An exposed β-strand edge poses a double problem for a binder: its backbone amides and carbonyls need hydrogen-bond partners, while the greasy side chains beside it need cover. The site considered here, on aldose 1-epimerase from Pentapetalae, combines such a strand with a neighboring stretch of mostly loop. The binder is a 66-residue minibinder.

Target sequence: MEAVPKNKPTPISLAQHTYWNLGGHKSGNILDHLVQLSASRITPVDENSIPTGELLPVKGTPFDFTSEKKVGISIGEVGIGYDHNYVLLEYSGQEKSGLNHAAKVKEPSSGRVLNLWTDAPGVQFYTEGAVYGKHSGLCLETQGFPNAINQPNFPSIVVQPGEKYKHSMLFEFSVE

Starting binder: MRIEFRGPDGSYGTASVEDGRLVLELNLTRDGREFLRRFFRAALDFLADVSPELAELFREFFRPAS

Predicted structure:
Amino acid sequence: MEAVPKNKPTPISLAQHTYWNLGGHKSGNILDHLVQLSASRITPVDENSIPTGELLPVKGTPFDFTSEKKVGISIGEVGIGYDHNYVLLEYSGQEKSGLNHAAKVKEPSSGRVLNLWTDAPGVQFYTEGAVYGKHSGLCLETQGFPNAINQPNFPSIVVQPGEKYKHSMLFEFSVE
Amino acid sequence: MRIEFRGPDGSYGTASVEDGRLVLELNLTRDGREFLRRFFRAALDFLADVSPELAELFREFFRPAS
């Protein structure tokens, strides 16, 4: 496996995120995809996109994906689109292989479904911007909370001596 | 059908196809964002050998770095 010389970890690196369009890349935008996130809160950010330390409930807001809904329904109320870390429930009732459920995405015309499980405390939900066309794909990146090193109330991202870093993800693709 | 992906530190993931479901499991022992793309490329290679139809479908879902 060949090591490639490193480019800056900057907007170019962010443009290399894995993104999904379950209708296929030629199908247009993902605004009609149905999304359910196993999360009741987000970690809001300041003007520099730095999490403030707050855990903001999503109920009654455009960020609420606790029940399945189309990406496009409230996206006009979210600036240029979703780009937020969702706080995953510690117990979703939907465990698989010892992992908790993070997200379900369904493309309704084809019935194609992606389900994601993880042991991470958060998932970044990002609706792709101008790189491939506005809202042409979505990203679901399971992660430790951004800025956790500076936020004592966030789950620790520090690996102690004798501990091993572990991040597990399970992706299930099916048709309903 | 199941395949295991191994690296220097042992298994880091699996891909399986059962009853029309594609299941990809990834177990990272270090910060794995950069390895996620490598894992999905290896999964595409596996699917190309086992189910060209699923490989083509999965390739349409997943866009690698431009």

The binder's third strand, residues 21 to 28, pairs with the target strand around H167 to F173. Its two helices and tail reach target residues including T18, W20, H25 and R112. All structures and outcomes here are computed rather than measured, and real binding may differ. Each design makes replacements in the incumbent, the best binder so far, and is compared with it.

## Design 1: R63L

R63, in the binder's tail, rests against target H25 and Y132. When R63L is applied, predicted binding should persist essentially unchanged. Leucine keeps both contacts and adds packing and a backbone hydrogen bond with target Y19, while binder A65 loses target Q16. Arginine's charge seems dispensable here.

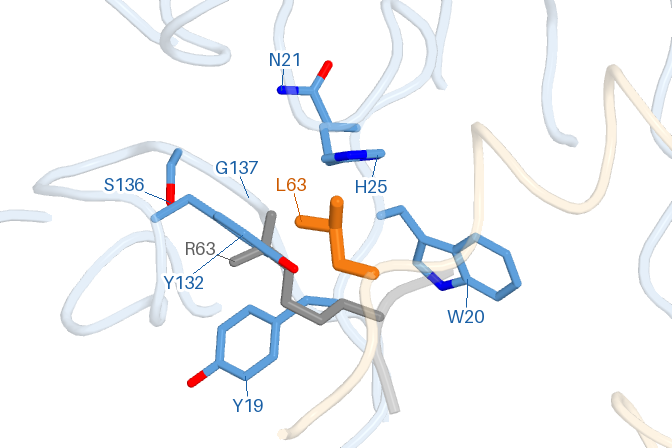
R63L near target Y19, H25 and Y132, with the old side chain gray, the new one orange and target residues blue. These views use one predicted model apiece and draw its polar contacts as dashes; the text goes by what most predictions agree on, which may be fewer bonds.

## Design 2: E25L and F61Y

Binder E25 lies against target L170. F61, in the second helix, contacts target W20, L22, R112 and F173 and shares a backbone hydrogen bond with target N21. Once both replacements are made, the binder is predicted to grip about as tightly as the incumbent. Leucine still covers L170, and tyrosine keeps every partner except W20, so the pair largely reproduces the existing interface.

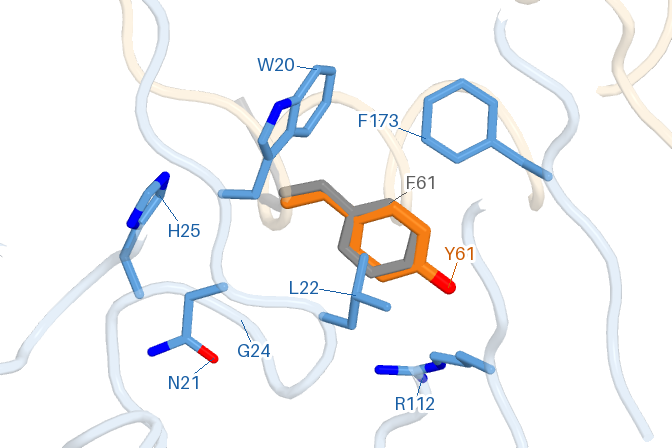
F61Y among target W20, N21, L22, R112 and F173.

## Design 3: R30I and F62L

The binder's loop residue R30 only grazes target Y165, whereas F62 sits against target T18 and W20. In the presence of R30I and F62L, modelled binding appears diminished. No reliable placement of the binder emerges. Losing an aromatic ring beside the tryptophan is a plausible cause, though R30I may contribute.

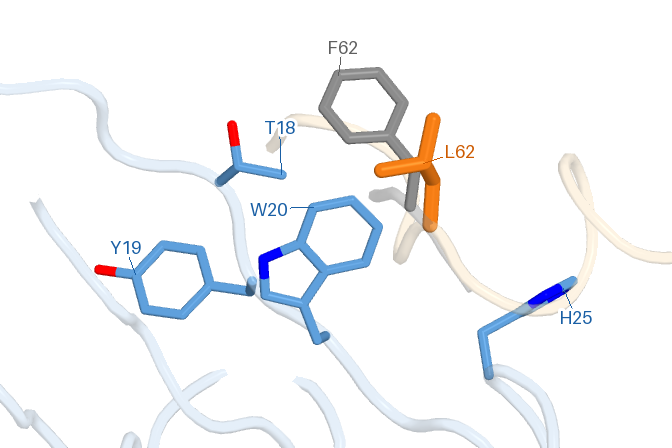
F62L beside target T18, Y19 and W20.

## Design 4: L28W and F62I

L28 ends the binder's pairing strand, hydrogen-bonding through its backbone to target H167 and touching both H167 and M169. F62 again starts against target T18 and W20. The L28W, F62I variant is predicted to be less able to bind, and its position on the target is uncertain. Tryptophan may crowd the strand's end, but this is also another setback involving loss of the F62 ring.

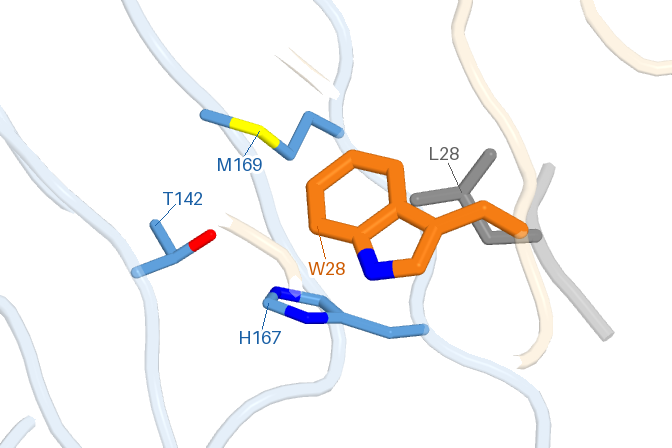
L28W near target T142, H167 and M169.

## Design 5: L26V

Binder L26 meets target M169 through both its side chain and a backbone hydrogen bond. When L26V is applied, predicted binding should stay about the same. Valine preserves both interactions, although binder E60 loses its backbone-to-backbone bond with target H25. Leucine's extra reach appears unnecessary.

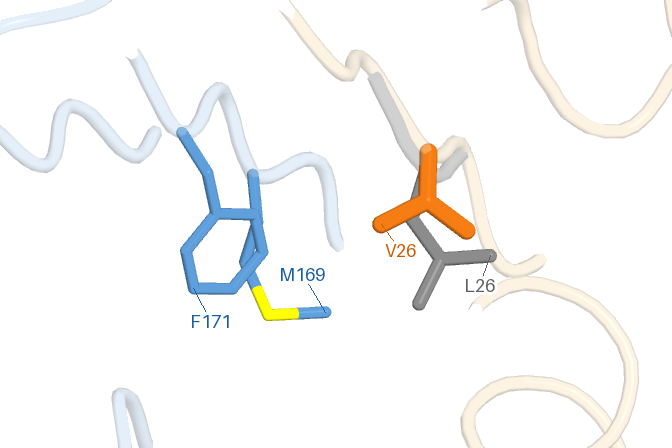
L26V beside target M169 and F171.

## Design 6: L26P and F40Y

L26 pairs with target M169, and F40, in the binder's first helix, nestles against target W20 and F171. Once L26P and F40Y are made, the binder is expected to grip far more loosely than the incumbent. The model finds no dependable pose. Proline lacks an amide hydrogen and probably disrupts strand pairing, while tyrosine may push a hydroxyl into greasy surroundings; their effects cannot be separated.

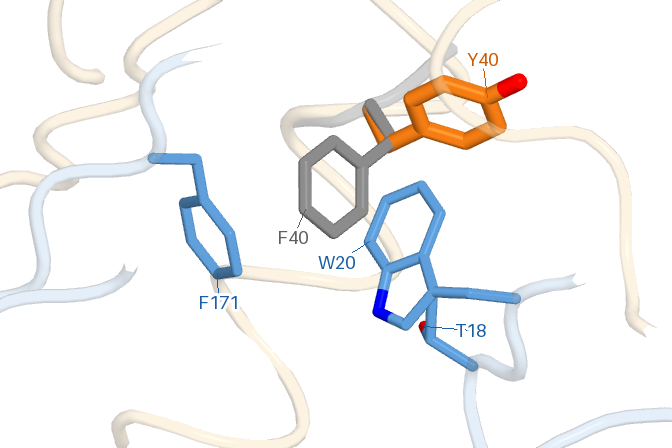
F40Y near target T18, W20 and F171, with the variant laid onto the earlier design's pose.

## Design 7: R21L and E60H

Binder R21 forms a salt bridge with target E172 and touches target S174. E60, in the second helix, hydrogen-bonds through its backbone to target H25. In the presence of R21L and E60H, predicted binding appears greatly diminished. With no trustworthy complex to inspect, contacts cannot show whether either replacement, or only their combination, is responsible.

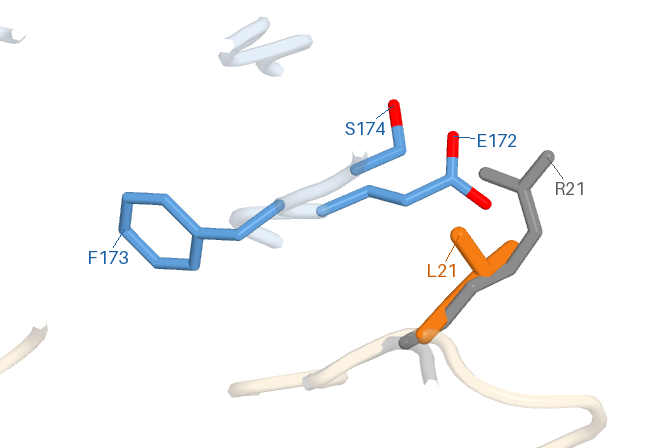
R21L beside target E172, F173 and S174.

## Design 8: R21V and E60D

The same binder positions change, again starting from the salt bridge to target E172 and the bonds to target H25. The R21V, E60D variant is predicted to be better able to bind, and it becomes the incumbent. Valine leans on E172, while aspartate loses the H25 bonds and merely brushes target Y132. These contacts do not explain the gain, but the salt bridge is evidently not essential. Valine's preference for strands may help, as may keeping an acid at 60.

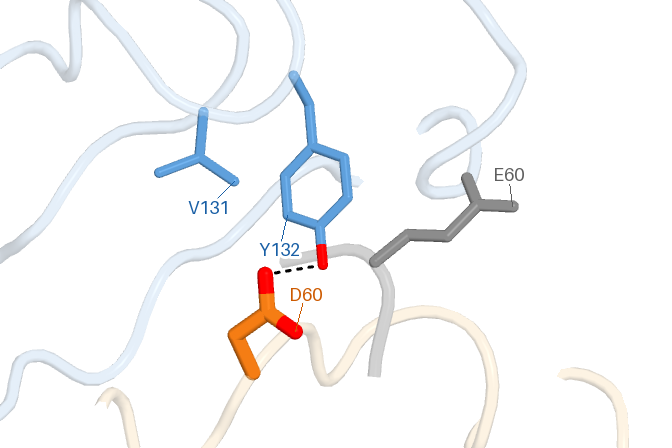
E60D near target V131 and Y132, with the old binder laid onto the new pose.

## Design 9: E25F and D60T

In the new incumbent, E25 only skims target M169 and L170, and D60 skims target Y132. When E25F and D60T are applied, predicted binding should weaken sharply. Phenylalanine reaches target L99, S168 and L170, and threonine makes a backbone bond with target H25, but the binder shifts. The bulky ring may displace it, or the lost acid at 60 may matter. Losing E25's charge is a less likely cause, since leucine is tolerated there in design 2.

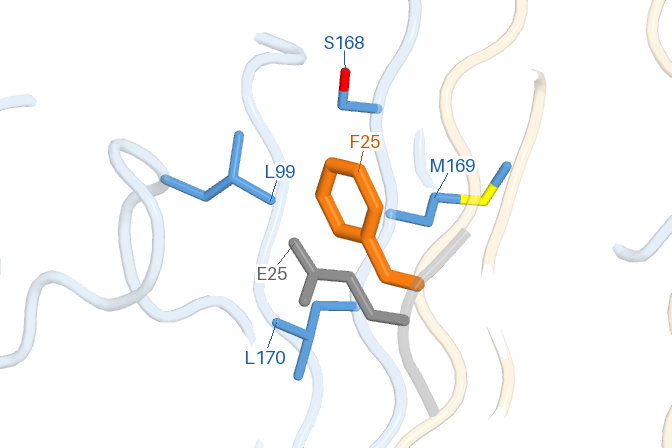
E25F among target L99, S168, M169 and L170.

## Design 10: L57W

L57, in the binder's second helix, touches target L22 and R112. Once L57W is made, the binder is expected to hold about as tightly as the incumbent. Tryptophan trades L22 for target F173. Binder D60 gains a salt bridge with R112, and both D60 and R63 gain hydrogen bonds to target H25. The additions bring no clear benefit, perhaps because water competes for such polar groups.

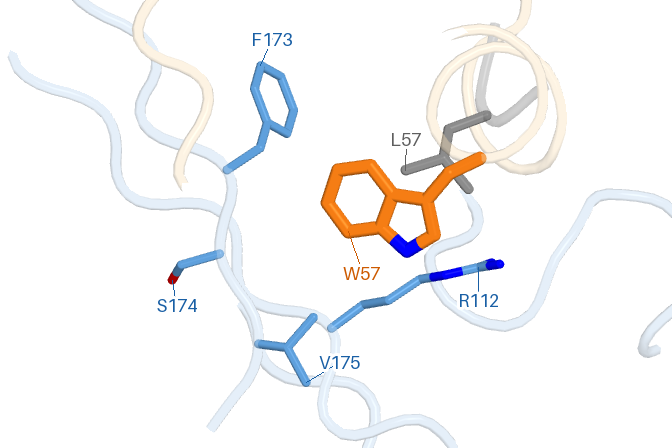
L57W near target R112 and F173, with the old binder laid onto the new pose.

## Design 11: F61I

In the incumbent, F61 has left its starting contacts and lies only loosely against target H17 and T18. In the presence of F61I, predicted binding appears enhanced, and the replacement is kept. Isoleucine settles against target N21, L22 and F173 and restores the backbone bond to N21. Binder D60 also gains contact with target G24 and a backbone bond to target H25. The compact side chain probably seats this helix end better than a ring does.

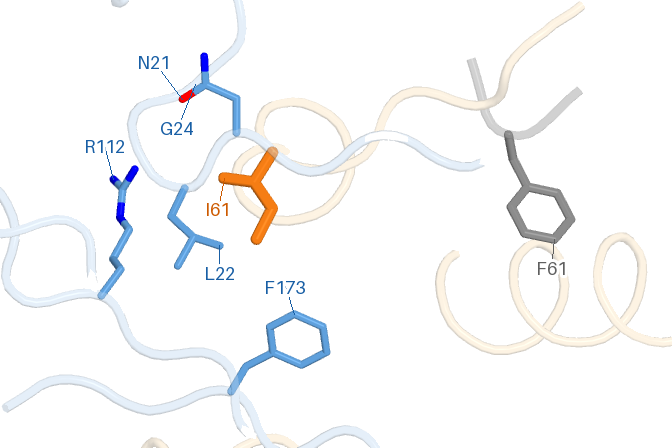
F61I among target N21, L22 and F173, with the old binder laid onto the new pose.

## Design 12: L22V

Binder L22 lies against target F173 and shares a backbone hydrogen bond with it. The L22V variant is predicted to be better able to bind, and it takes over as incumbent. Both interactions remain, so the contacts offer no explanation. β-branched valine may steady the extended backbone needed for pairing.

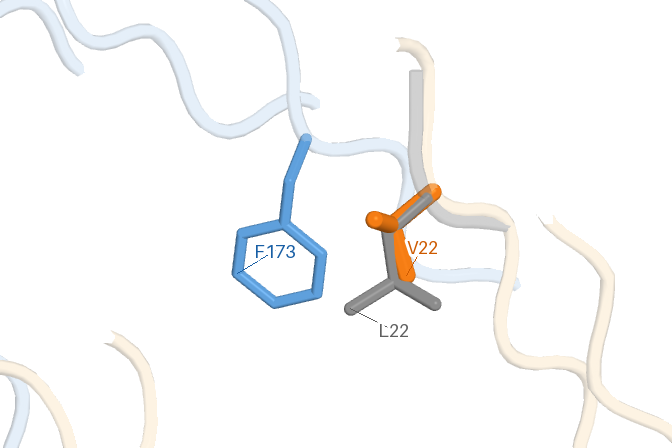
L22V beside target F173.

## Design 13: L26V and L57I

Binder L26 still pairs with and touches target M169, while L57 rests on target R112. When L26V and L57I are applied, predicted binding should remain much as it is. Valine again keeps the M169 interactions, isoleucine only grazes R112 and target F173, and binder D31 leaves target Y165. Position 57 seems to accept varied hydrophobic shapes.

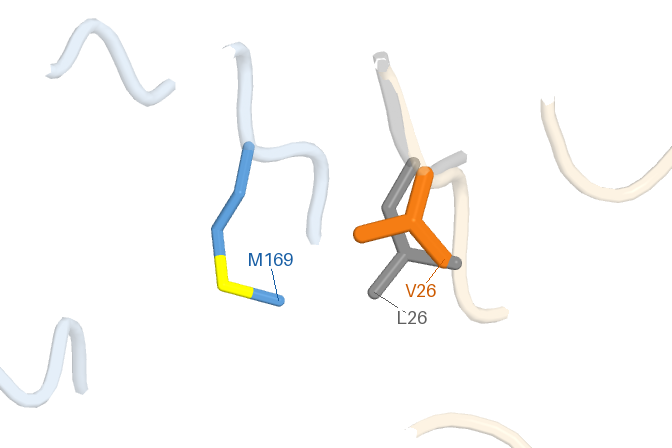
L26V beside target M169.

## Design 14: L26H and D31E

L26 partners target M169, and the binder's loop residue D31 leans on target Y165. Once L26H and D31E are made, the binder is predicted to grip far more loosely than the incumbent. It adopts a different pose, in which histidine bonds to and lies against target H167 instead, and glutamate finds no lasting partner. A polar ring probably suits the methionine poorly and upsets the strand alignment, though D31E may share responsibility.

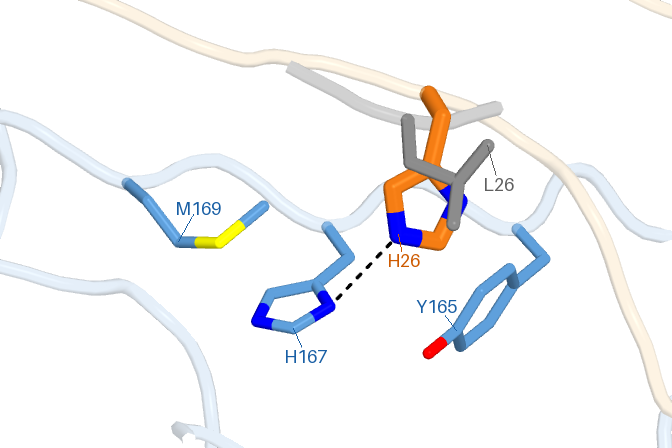
L26H near target Y165, H167 and M169, with the old binder laid onto the new pose.

## Design 15: R37D

R37, in the binder's first helix, has no persistent contact with the target. In the presence of R37D, modelled binding appears essentially unaffected. Aspartate makes no lasting contact either, which probably explains why reversing the charge matters so little.

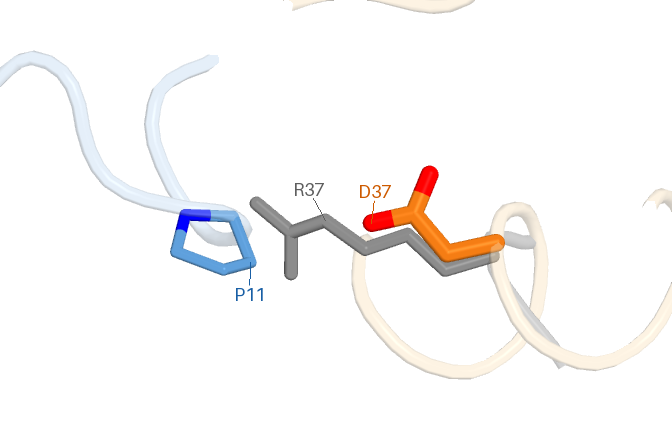
R37D with target P11.

## Design 16: L24A and L26A

Binder L24 touches target F171 and F173, and L26 touches target M169; their backbones bond to F171 and M169, respectively. The L24A, L26A variant is predicted to be better able to bind, and both replacements are kept. The alanines give up the side-chain contacts but retain the hydrogen bonds. Binder V23 gains target E172 and F40 gains target T18, while binder D31, R33 and A65 lose peripheral contacts. Less bulk may let the binder settle more snugly, though neither alanine is tested alone.

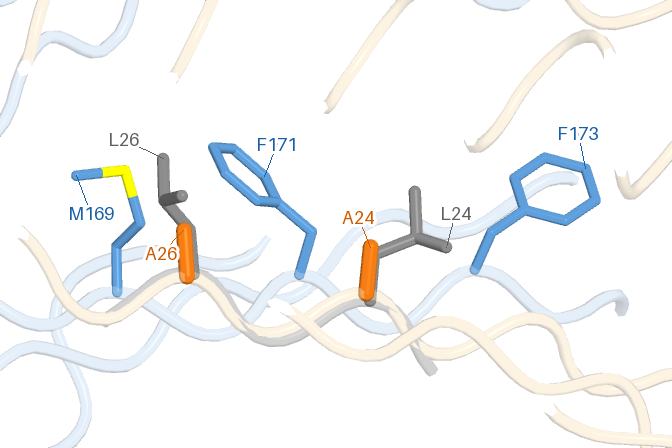
L24A and L26A beside target M169, F171 and F173.

## What the predictions favor

Design 16 is the best overall, carrying R21V, L22V, L24A, L26A, E60D and F61I. Its modelled interface is confident, and it is predicted to bind far better than the starting binder.

Final binder: MRIEFRGPDGSYGTASVEDGVVVAEANLTRDGREFLRRFFRAALDFLADVSPELAELFRDIFRPAS

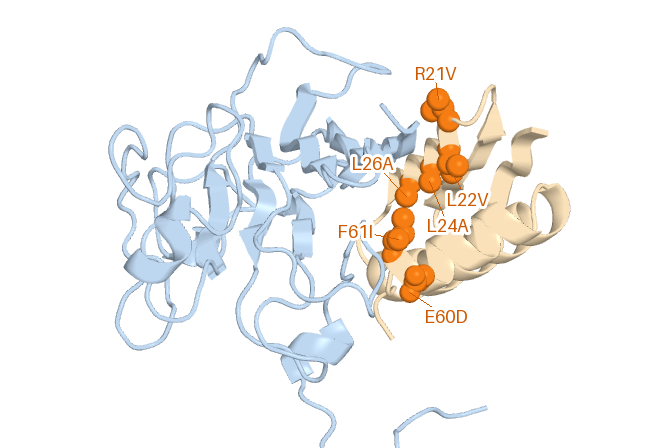
The final complex, with the target pale blue, the binder pale orange and side chains that differ from the start as orange spheres.

The predictions favor an unbroken backbone pairing of binder positions 22, 24, 26 and 28 with target F173, F171, M169 and H167. Small nonpolar side chains suit this strand: valine at 22, alanines together at 24 and 26, and valine at 21 when accompanied by D60. Hydrophobic cover comes from binder L28 and L36 on target M169, F40 on target F171, and F58 and F62 on target W20.

At the end of the second helix, the predictions favor isoleucine at 61, against target L22 and F173, and aspartate at 60, which finally hydrogen-bonds to target H25. Binder positions 37, 57 and 63 tolerate the changes tried.

The replacements to avoid, each seen only in a pair, are proline or histidine at 26, large rings at 25 or 28, and loss of the ring at 62 or the acid at 60. Overall, the models favor a compact, well-aligned fit over added bulk or extra contacts.